Side-chain changes in a minibinder against a Streptomyces ATPase domain

The target is a histidine kinase/HSP90-like ATPase domain-containing protein from Streptomyces.

Target sequence: MLLRTEFDAGGLPLLRSLVEEVGLRTGLAGAVRGALVQAVAEIAADAVEHGSGAGTVGIRSLDGALCCEVTEHGPGATAERSAGLGPRLAEALVTAPGAGGGRVRVHGTARGTSTTLSVPLPASATAPPATAPPAR

Starting binder, the first template: MEYILRLIYKDKGKIRRAKITSDSLSYAQTFLEQFLRFFRENGAKPVSYSLKDQFGKVYAKKKYNNLN

Predicted complex (target, then binder):
Amino acid sequence: MLLRTEFDAGGLPLLRSLVEEVGLRTGLAGAVRGALVQAVAEIAADAVEHGSGAGTVGIRSLDGALCCEVTEHGPGATAERSAGLGPRLAEALVTAPGAGGGRVRVHGTARGTSTTLSVPLPASATAPPATAPPAR
Amino acid sequence: MEYILRLIYKDKGKIRRAKITSDSLSYAQTFLEQFLRFFRENGAKPVSYSLKDQFGKVYAKKKYNNLN
């Protein structure tokens, strides 16, 4: 787990900054990183406005992808929670040409709604941070 | 191993708390630095922070004066 944090409306700007930092450290290209940051922001904002008002973000590197899970602290069961557009906007952002080739899925859980999004990591981001000579 | 960064800050007269967790000390330290930069750029004021592991070992801790 690279990052786990809770958020509410007042914490959305900080959350965005933290997600951007993870993208920078994992080596995401600027377009992919921008798409990821905005997609997480849209899902989180939807949870604040149309859901329970709070949630948790977890980010990990898994099998060559950066995986982000946004979990709502709320009634659950209603995965569409007031028919917000956040997950759809997030999917559009990470699937756009040149933006990352990512994926978004929404899951209902006993504790609330979970939205998972992933973007592929570049091959160099998964390499050991050794003093390897430049390939060129 | 789990590293826990707790932050207390004042933003527009409102006290806010944040808890940030990572399995990497390096990531947790970087989040602390980004957090402090974020405050300077957005006019929020830090009140305190602590970075500990799950066993209570302290890696960073600071309280700010109320006069700031």
């Amino acid at each position: 787990m690279l990052l786990r944090t809770e958020f509410d409306a007042g914490g959305l700007p900080l959350l965005r900054s933290l997600v951007e930092e993870v993208g920078l450290r994992t080596g995401l290209a600027g377009a992919v990183r921008g798409a990821l940051v905005q997609a997480v922001a849209e899902i989180a904002a939807d949870a604040v406005e149309h859901g329970s008002g709070a949630g948790t973000v977890g980010i990990r590197s898994l099998d060559g992808a950066l995986c982000c899970e946004v979990t709502e602290h709320g009634p659950g069961a209603t995965a569409e929670r007031s028919a917000g557009l956040g997950p759809r906007l997030a999917e559009a952002l990470v699937t756009a040409p040149g933006a990352g080739g990512g994926r978004v899925r929404v899951h209902g859980t006993a504790r609330g709604t979970s939205t998972t999004l992933s973007v592929p990591l570049p091959a160099s981001a998964t390499a050991p941070p050794a003093t390897a000579p430049p390939a060129r | 191993m789990e590293y826990i960064l707790r932050l207390i800050y004042k933003d527009k007269g409102k006290i806010r708390r944040a808890k940030i967790t990572s399995d990497s000390l390096s990531y947790a330290q970087t989040f602390l630095e980004q957090f402090l930069r974020f405050f300077r750029e957005n006019g929020a004021k830090p009140v305190s922070y602590s970075l500990k592991d799950q066993f209570g070992k302290v890696y960073a801790k600071k309280k700010y004066n109320n006069l700031n």

The structures and binding effects described here, however plausible, are computed rather than measured.

Q: Binder Y27 rests against target L2 and R25, T30 against target E21 and R25 (hydrogen bonding to the latter), and F38 against target P13 and L14. How does predicted affinity compare after Y27Q+T30R+F38M?

A: It is lower. The variant cannot be placed reliably, so its contacts are unknown. Losing aromatic surface or lengthening residue 30 may be responsible.

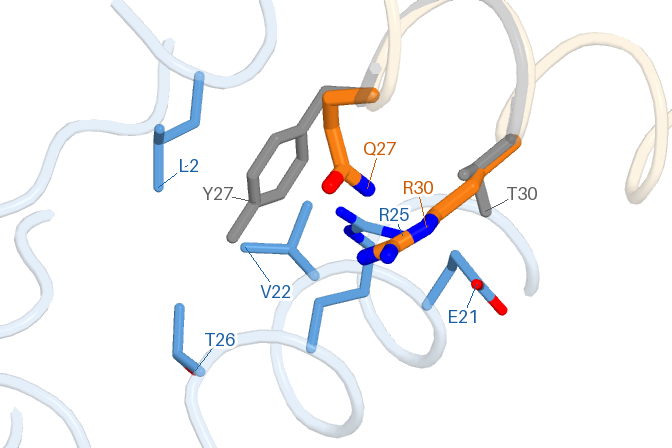
Y27Q+T30R laid onto the template's pose near target L2, E21 and R25, with old side chains gray, new ones orange and target residues blue. In every panel, a dashed line is a polar contact in that particular model; the discussion ignores those that don't recur across predictions.

Q: Binder T21 and D23 pair their backbones with target R4 and M1, respectively, while F35 contacts target L14. Is T21N+D23V+F35I predicted to be the better binder?

A: No, it is predicted worse, with no dependable pose. One possible cost is that valine cannot make the additional hydrogen bond from D23 to the target's M1 backbone.

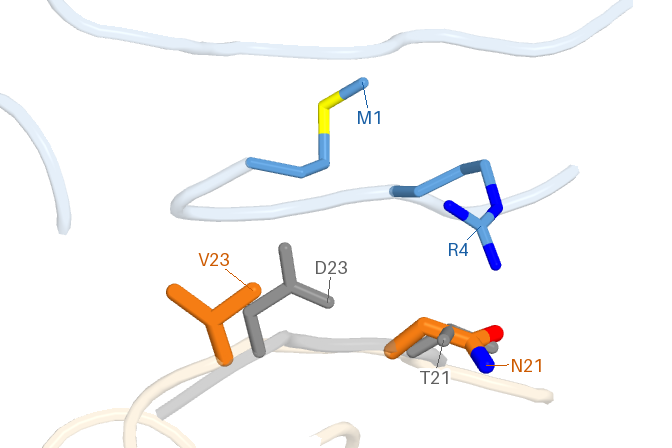
T21N+D23V beside target M1 and R4.

Q: Binder T30 sits in the helix, against target E21 and R25. How does T30W alone alter recognition?

A: Predicted recognition worsens greatly, and the binding geometry is unresolved. Tryptophan probably needs more room than this spot offers, and it also lacks threonine's hydroxyl for bonding to target R25.

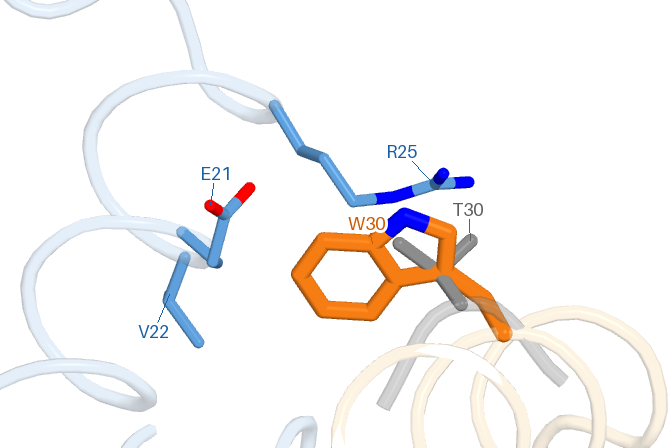
T30W beside target E21, V22 and R25.

Q: On the binder's second strand, I20 contacts target L18 and T21 pairs with target R4; helical F35 meets target L14. Where does I20W+T21R+F35L land relative to the template?

A: Far below it in predicted binding. Without a trustworthy pose, crowding at position 20 and repulsion between the new arginine and target R4 are only possibilities.

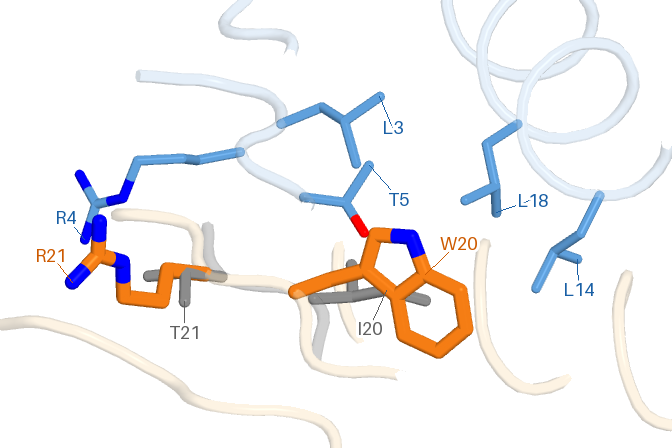
I20W+T21R laid onto the template's pose near target R4 and L18.

Q: Binder F31 nestles among target L3, L18, E21 and V22, with I20 also on target L18 and Y27 on target L2 and R25. Does I20V+Y27D+F31L give tighter, looser or the same binding?

A: Much looser binding is predicted, with no clear placement. Every change shrinks a side chain, which may leave the target's hydrophobic patch poorly covered.

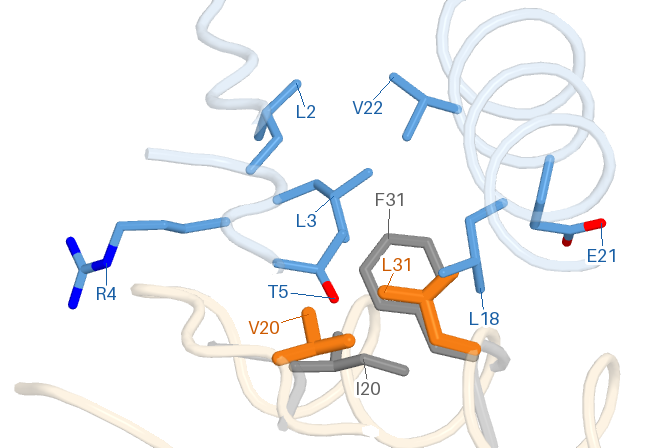
I20V+F31L laid onto the template's pose near target L3, L18 and V22.

Q: Binder K19 makes a backbone hydrogen bond to target T5, Q34 bonds to target S17, and F35 touches target L14. Is K19H+Q34Y+F35Y affinity-enhancing, affinity-reducing or affinity-neutral?

A: Strongly affinity-reducing, as computed. The new contacts are uncertain, but adjacent tyrosines may fit poorly against the target's helix.

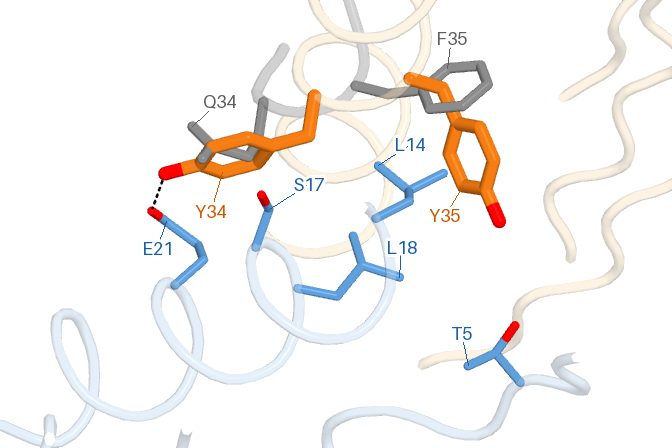
Q34Y+F35Y near target L14, S17 and E21.

Q: Binder I20 covers target L18, Y27 covers target L2 and R25, and F38 covers target P13 and L14. Imagine a variant differing only by I20L+Y27F+F38M: how does its affinity compare?

A: It is predicted to be lower, and no reliable complex emerges. All the replacements are hydrophobic, suggesting that shape, or the tyrosine hydroxyl, also matters.

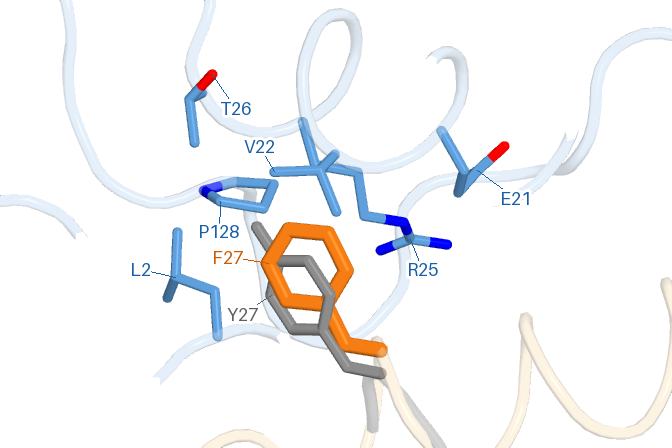
Y27F near target L2, V22 and R25.

Q: Binder Y27 leans on target L2 and R25, and Q34 hydrogen bonds to target S17. Is Y27D+Q34R predicted to bind better?

A: No, far worse, and its pose is uncertain. Both variants containing Y27D fare badly, hinting that a charge near target R25 cannot replace the ring, though neither isolates that change.

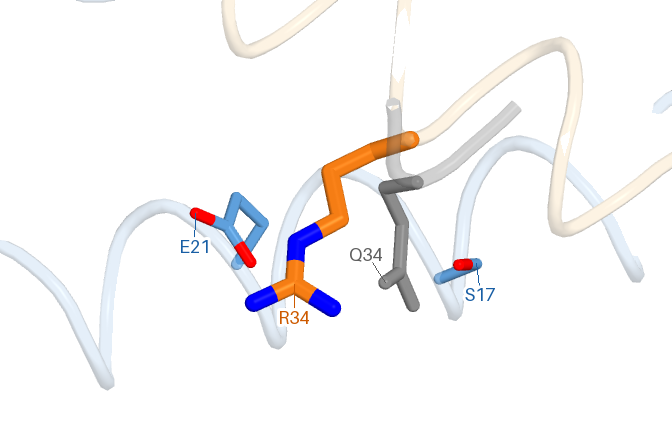
Q34R beside target S17 and E21.

Q: Y9, on the binder's first strand, only grazes target G10 and L14. How does Y9L alter recognition?

A: Modelled recognition worsens, with no settled pose. The slight original contacts do not explain this; the ring might help support the binder's own fold.

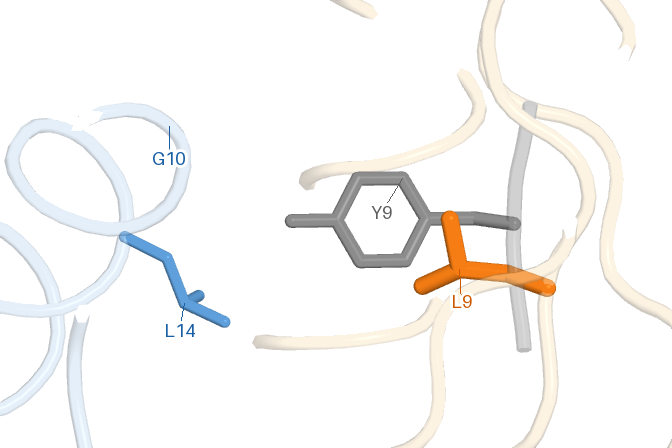
Y9L near target G10 and L14.

Q: Binder T21 holds target R4 through a hydrogen bond between their backbones. Where does T21I land relative to the template?

A: Above it in predicted binding, so this variant becomes the template. I21 keeps the backbone bond and adds packing against target R4, while binder Y9 settles onto target L14. Isoleucine suits a strand and probably covers the arginine's hydrocarbon stem better than threonine does.

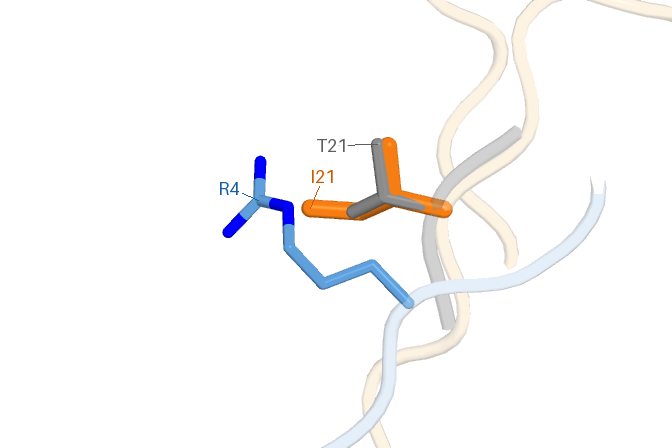
T21I beside target R4.

Q: In this template, binder L7 on the first strand just brushes target L14, and F35 no longer has a consistent target contact. Is binding tighter, looser or the same with L7K+F35S?

A: It is predicted tighter, and both changes carry forward. K7 makes no lasting target contact, and S35 only skims target L14. These contacts do not explain the gain, and neither change can be credited alone.

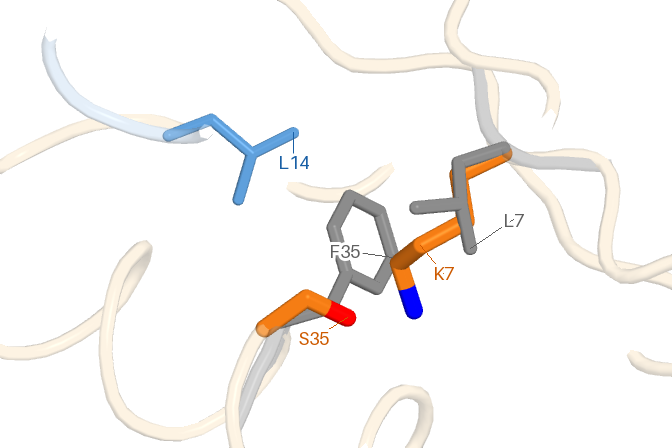
L7K+F35S near target L14.

Q: Binder T30 contacts target E21 and hydrogen bonds to target R25, Q34 now rests on target E21, and S35 skims target L14. Does T30Q+Q34N+S35K enhance, reduce or preserve affinity?

A: It sharply reduces predicted affinity. Q30 keeps the packing but loses the hydrogen bond, N34 adds a bond to target E21, and K35 lies against target L14. Added contacts need not help: bulk at position 30 or a charge beside the leucine may outweigh them.

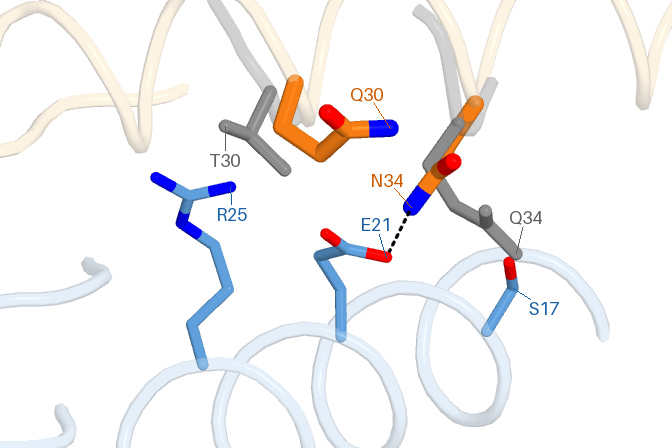
T30Q+Q34N near target S17, E21 and R25.

Q: Binder I21 both pairs with and lies against target R4. How does affinity compare if the only change is I21V?

A: Predicted affinity is roughly unchanged, and the template keeps I21. Valine preserves both interactions, suggesting that a smaller beta-branched hydrophobic residue is enough.

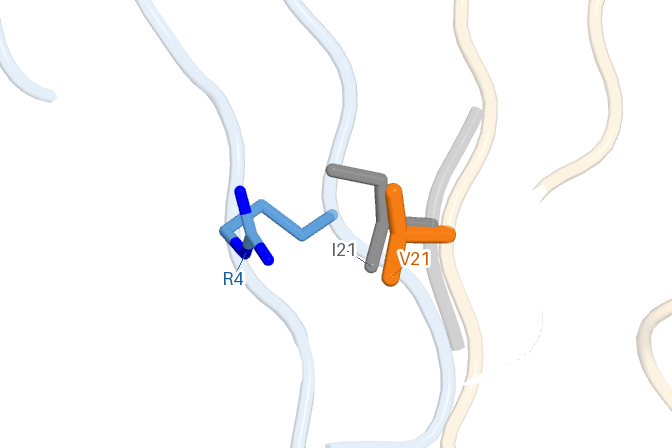
I21V beside target R4.

Q: Binder K7 has no stable target partner, S26 and T30 hydrogen bond to target R25, and T30 also presses against target E21 and R25. Is K7L+S26E+T30G predicted to be the better binder?

A: Yes, far better, and it becomes the template. E26 forms a salt bridge with target R25, G30 hardly reaches target E21 and R25, and the restored L7 brushes target L14. Binder Q34 gains packing against target S17 and a bond to its backbone. Charge pairing and a closer approach of the helices are plausible causes, but their shares cannot be separated.

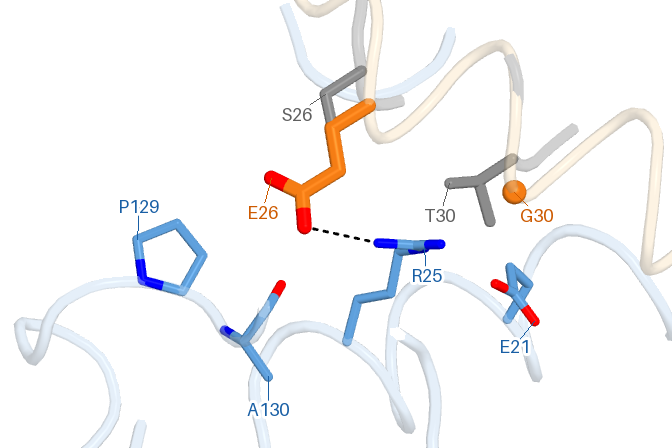
S26E+T30G near target E21 and R25.

Q: Binder E2, in a loop, forms a salt bridge with target R4. On the second strand, R16 contacts target G10 and S22 bonds to the target's L2 backbone. How does E2W+R16W+S22M alter recognition?

A: Predicted recognition worsens greatly. W2 loses the salt bridge, W16 still meets target G10, and M22 merely grazes target M1 and L2. Binder Q34 also loses its bond to the target's S17 backbone. Replacing the small, hydrogen-bonding serine may disturb strand pairing, though either tryptophan could contribute.

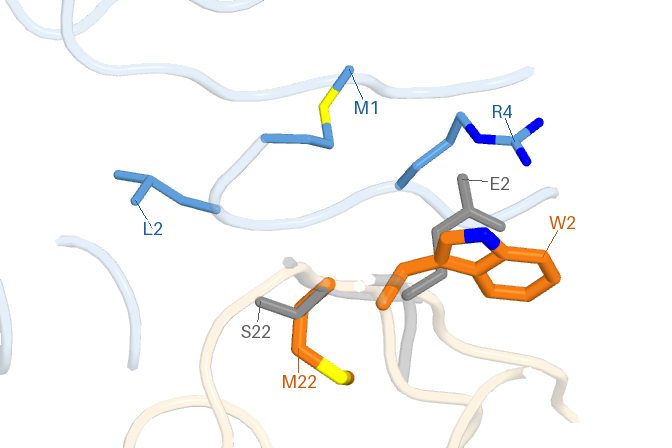
E2W+S22M near target M1, L2 and R4.

Q: Along the binder's helix, E26 pairs with target R25, R37 has no regular target contact, and F38 covers target P13, L14 and S17. Where does E26R+R37W+F38P land?

A: Below the template in predicted binding. R26 and P38 scarcely reach target R25 and S17, respectively, W37 stays unengaged, and binder Q34 loses its bonds to target S17. New packing of binder L7 on target L14 and Y27 on target V22 does not compensate. Charge repulsion, the missing phenyl ring and helix distortion by proline are all candidates.

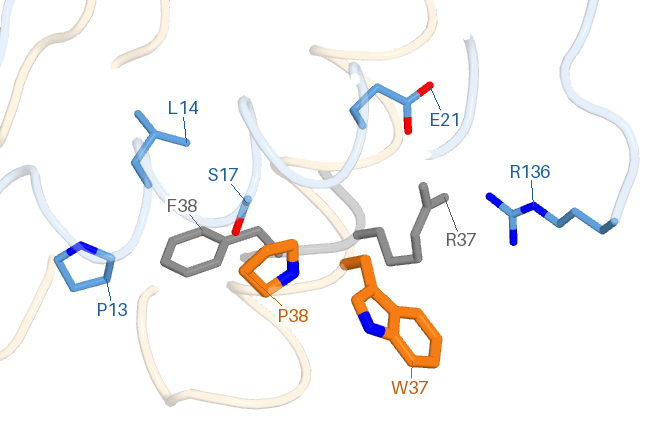
R37W+F38P near target P13, L14 and S17.

Q: Binder G30 lightly touches target E21 and R25, while F31 sits among target L2, L3, L18, E21 and V22. What is the verdict on G30A+F31Y: tighter, looser or the same?

A: About the same by prediction, so the template stays. A30 packs against target E21 and R25, and Y31 keeps the ring's contacts while bonding to the target's L2 backbone. Binder E26 and Y27 gain packing, but Q34 loses its bond to the target's S17 backbone. Gains and losses may cancel.

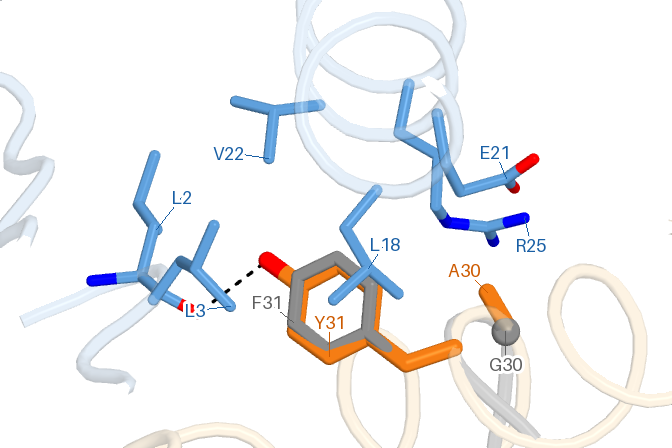
G30A+F31Y among target L2, L18, E21 and R25.

Q: Binder E2 pairs its charge with target R4, and R16 lies against target G10. Is E2V+R16K affinity-enhancing, affinity-reducing or affinity-neutral?

A: It is predicted affinity-neutral and is not carried forward. V2 loses the salt bridge, while K16 stays against target G10 and bonds to its backbone. Either the bridge matters little or the new bond offsets its loss.

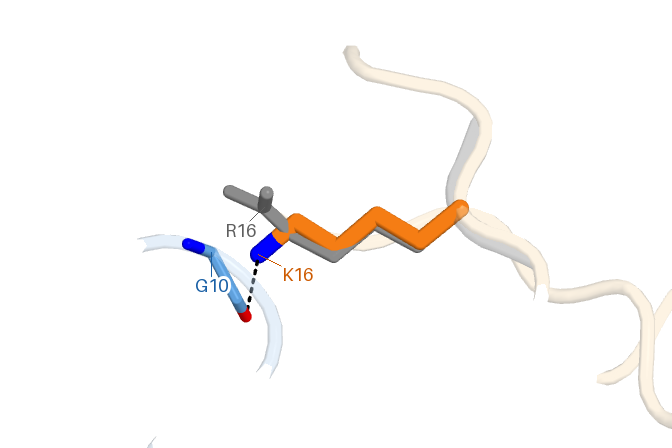
R16K beside target G10.

The best design overall carries T21I+S26E+T30G+F35S and is predicted to bind far better than the start, with a confidently modelled interface.

Final sequence: MEYILRLIYKDKGKIRRAKIISDSLEYAQGFLEQSLRFFRENGAKPVSYSLKDQFGKVYAKKKYNNLN

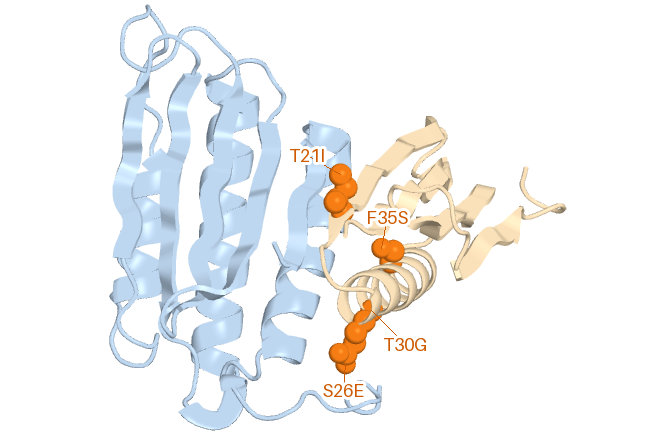
The final complex, with the target pale blue, the binder pale orange and side chains differing from the start as orange spheres.

The predictions favor a binder that pairs a strand and adjoining loop, residues 19 to 23, with target M1 to T5, and lays a helix against the target's helix. At binder position 21 they favor isoleucine or valine against target R4, the best-isolated preference. Around it, the best design keeps hydrophobic I20 on target L18 and hydrogen-bonding S22 and D23. Tyrosine is preferred to leucine at binder position 9, near target L14.

On the binder's helix, where the evidence comes mostly from combined changes, they favor glutamate at 26 facing target R25, glycine or alanine at 30, and glutamine at 34 by target S17. Aromatic rings at 27, 31 and 38 cover the target's leucine-rich surface, while a small serine suffices at 35. They argue most directly against tryptophan at 30. More tentatively, they disfavor other long residues there, large residues at 20 or 22, positive charges facing target R4 or R25, proline in the helix, and loss of the rings at 27, 31 and 38.